Learning from changes to a small protein that binds a HipA domain

The target, a HipA N-terminal subdomain 1 domain-containing protein from Bacteria, reads: MKTSGLFLSYNEDGSVILGYEDYGVDIFDGYDYEVNYRLDKSNFKLLCKCLNLTANERVEDLLIKKFGYNFDSIAFETFCKQHKIVYARYIHIG
The binder we start from, a minibinder of 73 residues, reads: GPRRATETEVVRSRRSGRYYVFEFHLVDGRIESASAYEFDPDDLPPDSGPPLDPADLRFALDQAEEELARRRR

Backbone model:
């Protein structure tokens, strides 16, 4: 299990890619697995609001607290759907 | 140097009925990696279905690999 799999990439237009990487994943025959969620500026703001982000906090830390070091993507997607947070999902295996 | 190619397969999971687009990245004719996204043929938003199910993704990936292998024979 790898603890450094969650990352955020900030684009100039204000959109954000939330990525999670897991290495040597059994269900994918030991290949690496990466899921990416692209959120536009307004939906990323909504995510931060729904996570109750404060000035003293990093959004990455809140995501890890709520969804775990192994980033429970089902729980994350469920949370987004509950709060009408729109994302586009992209997966990479290999 | 190694020969690189990209091949695309669109599959409907026989397990879930969900549609996936797989982009396979090949090196010397062998799959090195795959990228995937989902779509709804009725143009519904990409997040309109249930959360990603890794077991279904695995199942759909197997379907797509089988189709790619058939096409290349």
């Amino acid at each position: 299990m790898k603890t450094s799999g969650l990352f955020l990439s900030y684009n100039e237009d204000g959109s954000v890619i939330l990525g999670y990487e897991d290495y040597g994943v059994d269900i994918f025959d030991g290949y690496d697995y990466e899921v990416n969620y692209r959120l536009d500026k307004s939906n990323f703001k909504l995510l931060c609001k729904c996570l109750n982000l404060t000035a003293n906090e990093r959004v990455e830390d809140l995501l890890i607290k709520k969804f775990g070091y192994n980033f429970d993507s089902i729980a994350f997607e469920t949370f987004c759907k509950q709060h009408k947070i729109v994302y586009a999902r992209y997966i990479h295996i290999g | 140097g190694p020969r690189r190619a990209t091949e695309t397969e669109v599959v409907r999971s026989r397990r879930s009925g969900r549609y996936y687009v797989f982009e396979f990245h090949l090196v010397d004719g062998r799959i090195e990696s795959a990228s995937a996204y989902e779509f709804d043929p009725d143009d519904l938003p990409p997040d309109s279905g249930p959360p990603l199910d890794p077991a279904d993704l695995r199942f759909a990936l197997d379907q797509a690999e089988e189709e790619l292998a058939r096409r290349r024979r």

Where do the two meet? On the target, the site is a strand running from A88 to I93, a helix offering S73, I74, E77, T78 and K81, and loops around I27 to D29 and V86 to Y87. It mixes greasy surface (F28, I91, I93) with charge: R89 and K81 positive, E77 and D29 negative. On the binder, A34 and A36 pair with the target strand backbone to backbone, E38 forms a salt bridge with the target's R89, L52 lies against R89 and I91, and R58 reaches D29. The structures and binding outcomes here are all computed estimates, and only experiments could confirm them.

We change the binder a little at a time, always comparing with the best design so far, which I call the reference. Try to guess each answer before reading on.

Take S33->P, E38->Q and L52->I together. S33 only grazes H92, I93 and G94; E38 holds its salt bridge with R89; L52 gives a backbone hydrogen bond to E77 and packs against R89 and I91. May I ask you to tell me whether this candidate is predicted to bind the target less or more avidly than the reference? Far less avidly, so the reference stays. The model finds no placement it can trust, so there are no new contacts to read. One likely factor is that glutamine, being neutral, cannot replace glutamate's charge beside R89, but the three mutations are not separated.

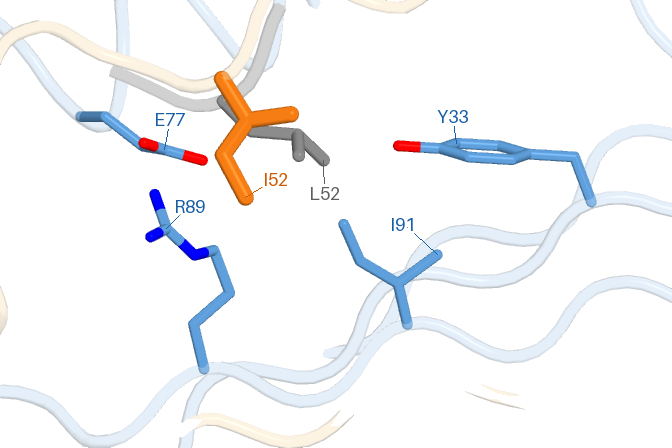
L52->I near the target's Y33, E77, R89 and I91, with the old side chain gray, the new one orange and target residues blue. These views use one predicted model apiece and draw its polar contacts as dashes; the text follows the consensus of the predictions, so the two can differ.

Now A34->V with L52->K. A34 shares a backbone-to-backbone hydrogen bond with I93, and L52 has the contacts just described. Had the binder carried this pair, would it be expected to hold the target more firmly? No, far less firmly, and the reference is unchanged. Again no reliable placement emerges. Lysine would bring a positive charge close to the positive R89, which may be part of the trouble.

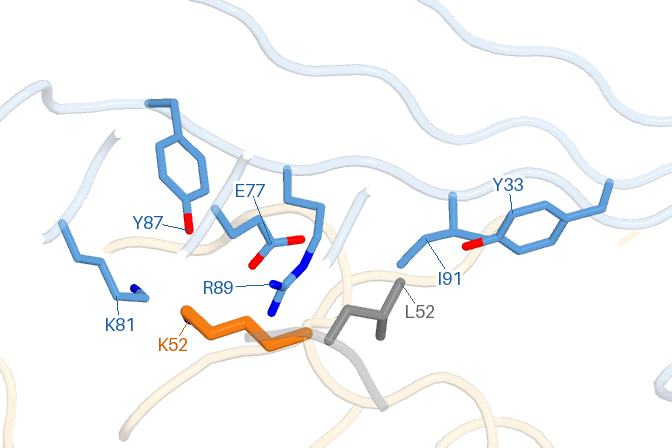
L52->K laid onto the earlier design's pose, near the target's E77, K81, R89 and I91.

Keep A34->V, but pair it with G49->A. G49 offers a backbone hydrogen bond to K81. If these mutations were made, would you call the result a stronger or weaker binder? Stronger, by prediction, and this candidate becomes the reference. V34 keeps its hydrogen bond and now packs against I93; A49 keeps its own and touches R89. P50 gains a backbone hydrogen bond to R89, while A36, D47 and P51 each lose a contact. Valine's larger greasy side chain probably suits I93, though the pair shares the credit.

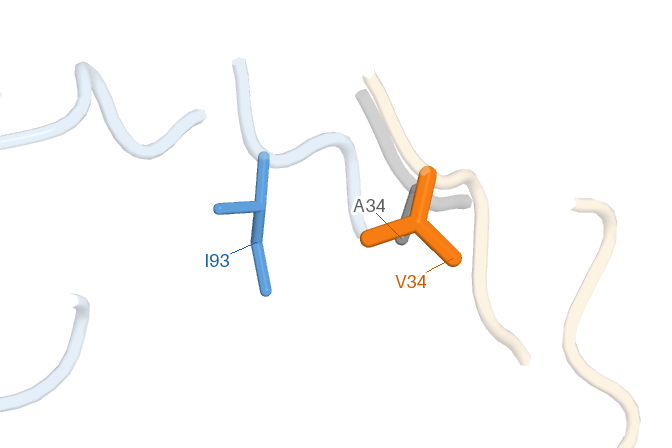
A34->V beside the target's I93.

Next comes a single mutation, L52->M. In the new reference, L52 gives its backbone hydrogen bond to E77 and packs on R89. Does the change undermine what the reference already does well against the target? No, it is predicted to build on it, and M52 is carried forward. The hydrogen bond stays, and M52 packs on I91 as well as R89. A36 regains I91 and P51 regains I74 and E77, although V34 loses its packing on I93 and P50 its hydrogen bond. Methionine's greasy side chain seems to suit this spot.

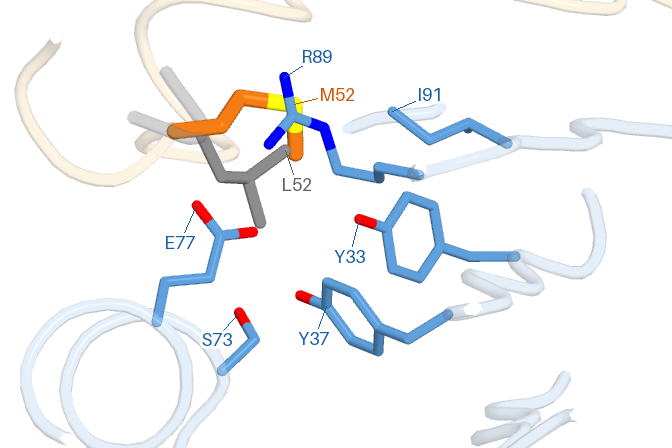
L52->M among the target's E77, R89 and I91.

What of E38->P with P51->L? E38 has its salt bridge with R89, and P51 packs against I74, E77, T78 and K81. I would appreciate it if you could let me know whether this double substitution is expected to improve or spoil binding. It is expected to spoil it badly, and the reference stands. P38 merely rests against R89, and L51 keeps E77 and K81 but not I74 or T78. P50 regains a hydrogen bond to R89; D53 loses I74. Proline has no charge to answer R89, a likely part of the loss.

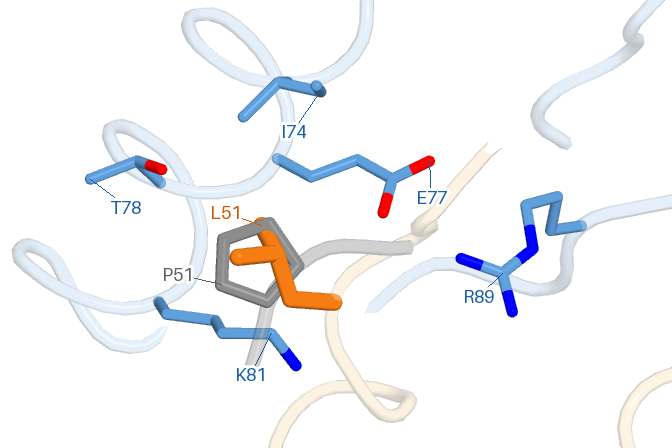
P51->L near the target's I74, E77, T78 and K81.

Hold E38->P and make the other mutation P51->D instead. The old residues have the same contacts as before. May I ask whether this candidate is predicted to bind less or more avidly than the reference? Much less avidly, and nothing is carried forward. No dependable placement is found. Losing the charge at E38 is common to this candidate and the last, which makes it a natural suspect, though neither tests it alone.

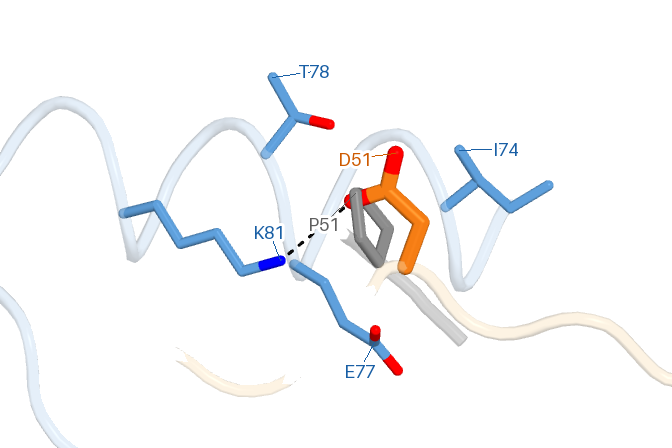
P51->D near the target's I74, E77, T78 and K81.

Consider E32->P, P46->Y and R58->M. E32 and P46 make only glancing contact, with G94 and K81 respectively. R58 does more: its side chain hydrogen-bonds to the backbone of I27, packs on F28 and forms a salt bridge with D29. With all three in place, would the binder be expected to hold on more firmly? No, far less firmly; the reference remains. M58 keeps only F28, Y46 finds no lasting contact, and P32 still only grazes the target. A49, P50 and P54 gain contacts, while A36 and P51 lose some. Methionine cannot pair with D29's charge, which probably contributes.

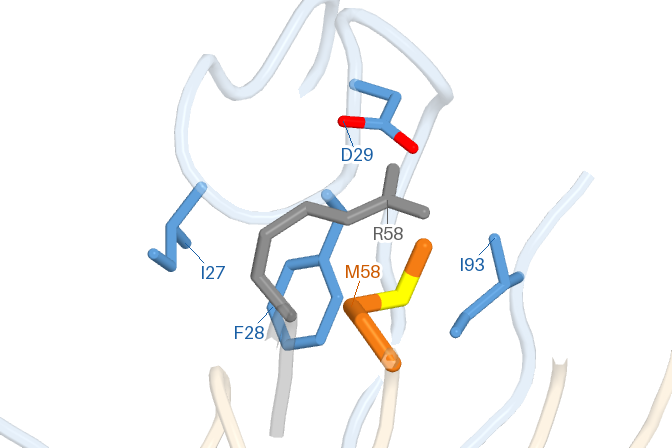
R58->M near the target's I27, F28 and D29.

Suppose we choose E32->D, D53->T and L57->I. E32 grazes G94, D53 packs on I74, and L57 packs on F28 and I91. Would you call the predicted result a stronger or weaker binder? Much weaker, so the reference is kept. Yet I57 still reaches F28 and I91, D32 still grazes G94, and T53 keeps a faint touch on I74. P51 loses T78 and P54 loses I74. These modest changes do not explain so large a fall.

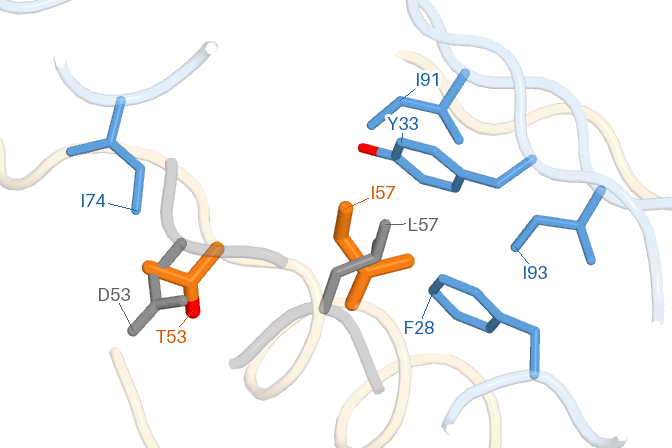
L57->I and D53->T near the target's F28, I74 and I91.

Turn to the start of the helix with P54->A, L57->M and R58->Y. P54 packs on I74, L57 on F28 and I91, and R58 has its contacts with I27, F28 and D29. Does this trio undermine what the reference does well? Yes, severely, by prediction, and it is not adopted. There is no trustworthy placement to examine. Tyrosine lacks the positive charge that R58 offers D29, one plausible reason among three mutations.

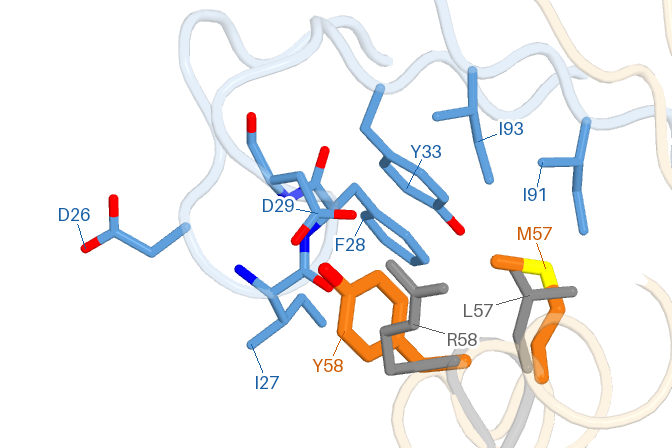
L57->M and R58->Y laid onto the earlier design's pose, near the target's I27, F28, D29 and I91.

Now P51->L returns, with M52->L and E65->R. P51 packs on I74, E77, T78 and K81; M52 hydrogen-bonds through its backbone to E77 and packs on R89 and I91; E65 has no steady contact. Does this set tend to improve or spoil the predicted binding? It tends to improve it, and it becomes the reference. L51 keeps E77 and K81, L52 keeps E77 and R89, and R65 just grazes D29. V34 regains I93, but A36 loses I91, and D53 and P54 lose I74. The contacts do not show why this is better, nor which mutation helps.

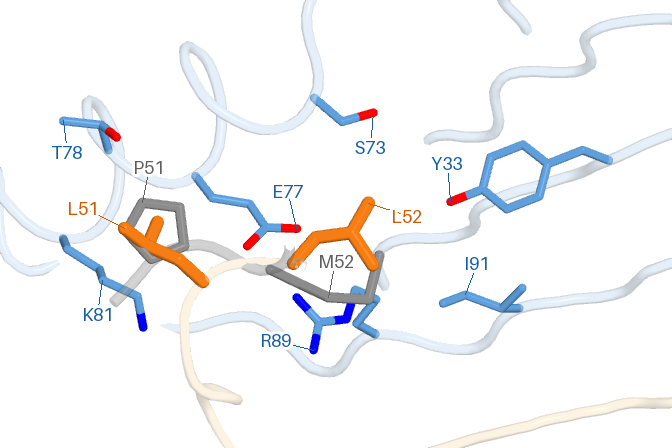
M52->L and P51->L near the target's E77, K81, R89 and I91.

Here is R58->L on its own. R58 hydrogen-bonds to the backbone of I27, packs on I27 and F28, and forms a salt bridge with D29. Is this variant predicted to bind the target less or more avidly than the reference? Less avidly, so R58 stays. L58 keeps only F28, and V34 loses its packing on I93. Leucine is greasy but uncharged, so the lost partnership with D29 is the likely cost.

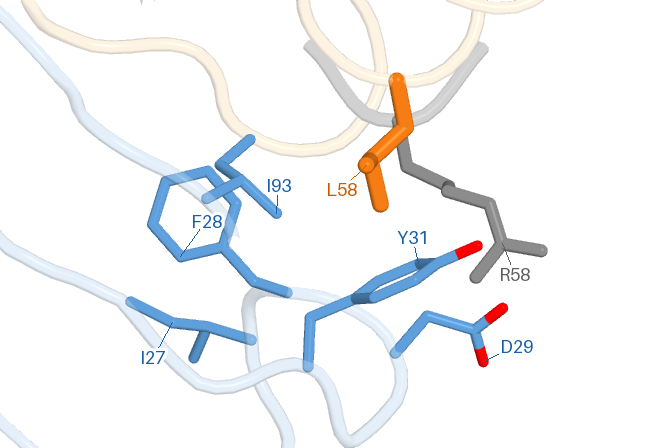
R58->L near the target's I27, F28 and D29.

Try E32->Y with L52->F. E32 grazes G94, while L52 gives its backbone hydrogen bond to E77 and packs on R89. Would this binder be expected to hold the target more firmly? No, far less firmly, and the reference stands. The model offers no credible placement. Phenylalanine is bulkier than leucine and may fit poorly at 52, but E32->Y could share the blame.

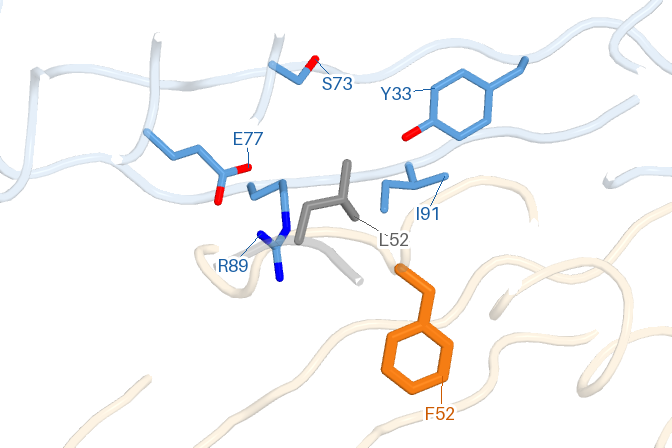
L52->F laid onto the earlier design's pose, near the target's E77, R89 and I91.

Now P54->I joins R58->M. P54 barely meets I27 and F28; R58 has its full set of contacts with I27, F28 and D29. Would the result be a stronger or weaker binder? Neither: it is predicted to be comparable, and the reference is retained. M58 keeps only F28, but I54 packs on F28 and Y33, and L51 gains I74. V34 loses I93 and L57 loses F28. Isoleucine's new greasy contacts may offset the missing charge pair.

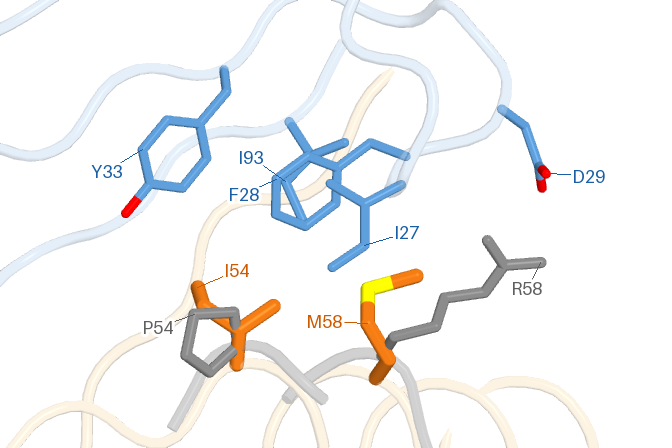
R58->M and P54->I near the target's F28, D29 and Y33.

What about A49->S and L52->N? A49 gives a backbone hydrogen bond to K81; L52 gives one to E77 and packs on R89. Does this pair undermine the reference? Yes, heavily, by prediction, and it goes no further. The binder shifts on the target. N52 hydrogen-bonds to R89 but loses E77, S49 only skims R89, and L51 leaves E77 and K81 for I91. Asparagine is polar where leucine is greasy, which may help to unsettle this loop.

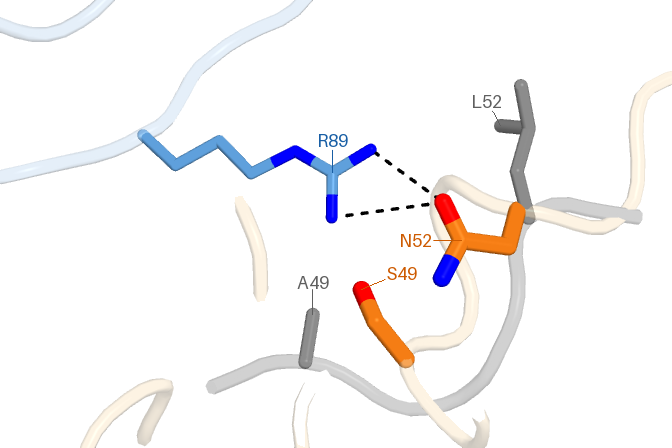
L52->N and A49->S near the target's R89, with the old binder laid onto the new pose.

Next, E32->R with R65->K. E32 grazes G94 and R65 grazes D29, no more. Would you expect this to improve or spoil binding? It seems to do neither, and the reference is kept. R32 still grazes G94, and K65 has no steady contact. Where so little is touched, there is probably little to gain or lose.

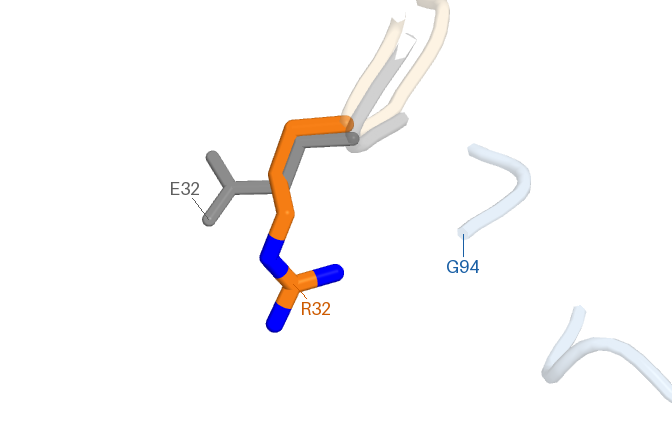
E32->R near the target's G94.

Consider V34->E, E38->D and R58->K. V34 shares its backbone hydrogen bond with I93 and packs on it, E38 bridges to R89, and R58 holds I27, F28 and D29. Is the candidate predicted to bind less or more avidly? Far less avidly; all three are dropped. D38 and K58 both keep their salt bridges, though K58 loses the hydrogen bond to I27. E34 keeps its backbone hydrogen bond but not the packing on I93. A charged side chain beside greasy I93 is the likeliest fault, though not an isolated one.

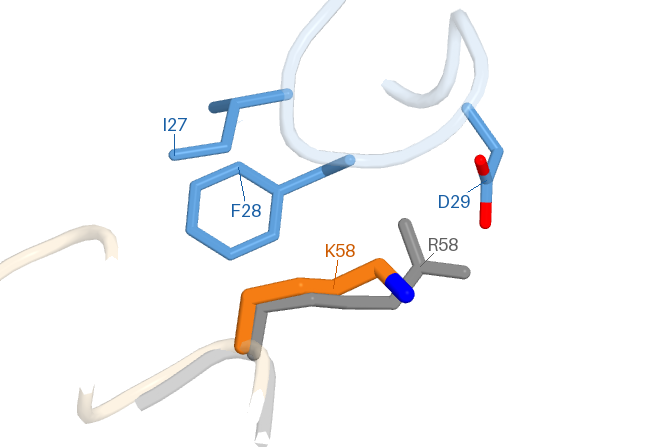
R58->K near the target's I27, F28 and D29.

Move to the loop, with D47->G, A49->G and P50->F. D47 packs on V86, A49 gives a backbone hydrogen bond to K81, and P50 gives one to R89. Would the binder now be expected to hold on more firmly? Yes, more firmly, and this candidate becomes the reference. F50 keeps the hydrogen bond to R89, while G47 and G49 make only light contact. The gains lie next door: P45 packs on A88, and P46 packs on Y90 and shares a backbone-to-backbone hydrogen bond with R89. The improvement may therefore come from how the loop settles, but no single mutation can claim it.

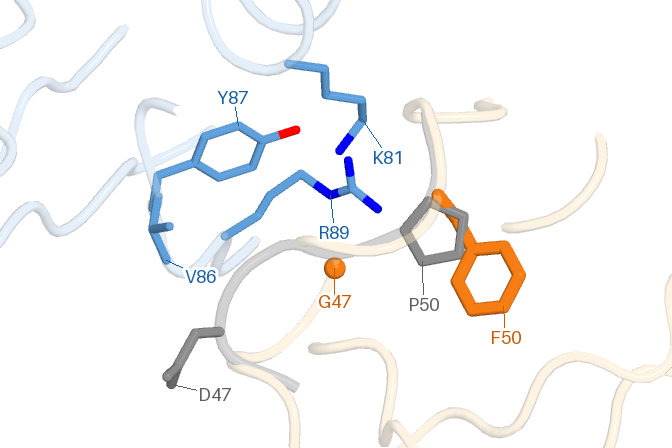
P50->F and D47->G near the target's K81, V86, Y87 and R89.

Now V34->W, E38->W and F50->E. V34 hydrogen-bonds and packs with I93, E38 bridges to R89, and F50 gives its backbone hydrogen bond to R89. Would you call the predicted result stronger or weaker? Much weaker, and the reference is untouched. No placement can be relied on. Tryptophan is neutral and cannot replace E38's charge beside R89, a probable but unseparated cause.

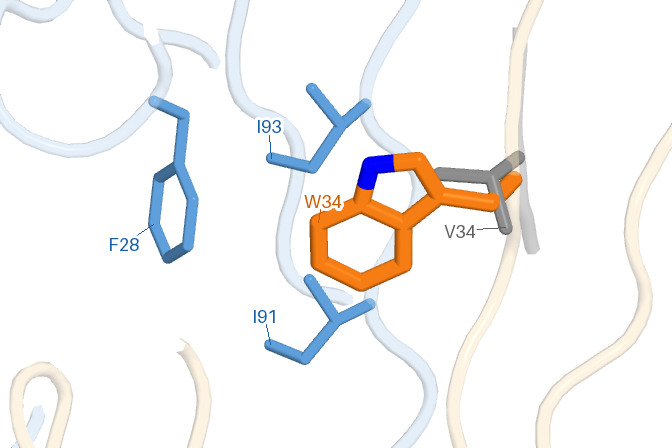
V34->W near the target's F28, I91 and I93.

Finally, A36->I, Y37->F and R65->E. A36 shares a backbone hydrogen bond with I91, Y37 packs on Y90, and R65 has no steady contact. Does this set undermine the reference? Yes, strongly, by prediction, and it is set aside. I36 keeps its hydrogen bond and packs on I91 and I93, F37 still packs on Y90, and G49 gains a hydrogen bond to K81. But V34 loses I93, P45 loses A88, and P46 loses its hydrogen bond to R89. Isoleucine is bulkier than alanine and may crowd its neighbours, though the contacts cannot settle it.

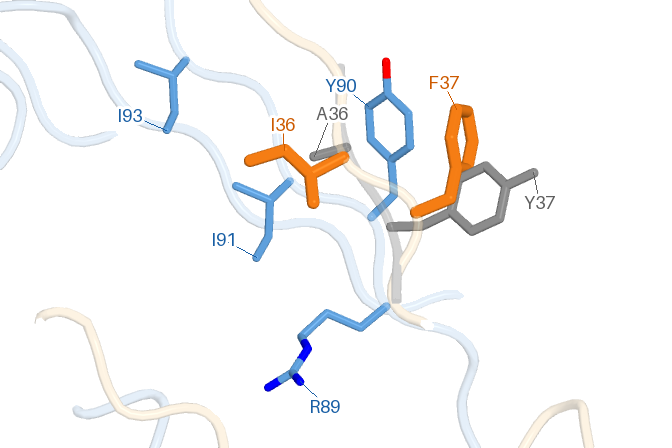
A36->I and Y37->F near the target's R89, Y90, I91 and I93.

So the best design overall is the one with G47, G49 and F50, predicted to be far better than the start: GPRRATETEVVRSRRSGRYYVFEFHLVDGRIESVSAYEFDPDDLPPGSGFLLDPADLRFALDQAREELARRRR
It differs from the start by A34->V, D47->G, P50->F, P51->L and E65->R; positions 49 and 52 have changed and returned to their original residues.

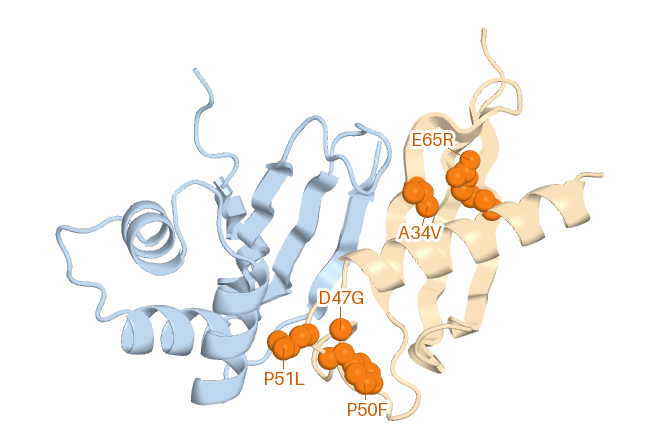
The whole final complex, target pale blue and binder pale orange, with side chains that differ from the start as orange spheres.

What, then, does this target want from a binder? The predictions favor a strand, binder residues 34 to 38, laid along target residues 89 to 93. At 34 they favor a modest greasy residue, valine, beside I93; the candidates with glutamate or tryptophan there fare far worse, always in company. At 36, small alanine is the safe choice. At 38, keep glutamate facing R89: every candidate that changes it falls far, even the one whose aspartate keeps the salt bridge, though none tests it alone.

At 52, the predictions favor leucine or methionine over R89, with the backbone bonded to E77. Lysine, asparagine, phenylalanine and isoleucine all appear in candidates that fail badly, each alongside other changes. At 51, leucine is acceptable, since it sits in the best design. In the loop from 45 to 50, glycines at 47 and 49 with phenylalanine at 50 are favored as a set.

At 58, arginine is the choice for D29, I27 and F28. Leucine alone weakens the prediction, while methionine breaks even only alongside isoleucine at 54. Leucine at 57 is best left alone, since both candidates that change it fare far worse, though never by that change only. Positions 32 and 65 touch little, and swapping their charged residues for arginine and lysine changes nothing noticeable. Above all, avoid giving up the charge partners of R89 and D29, or placing charge against I93.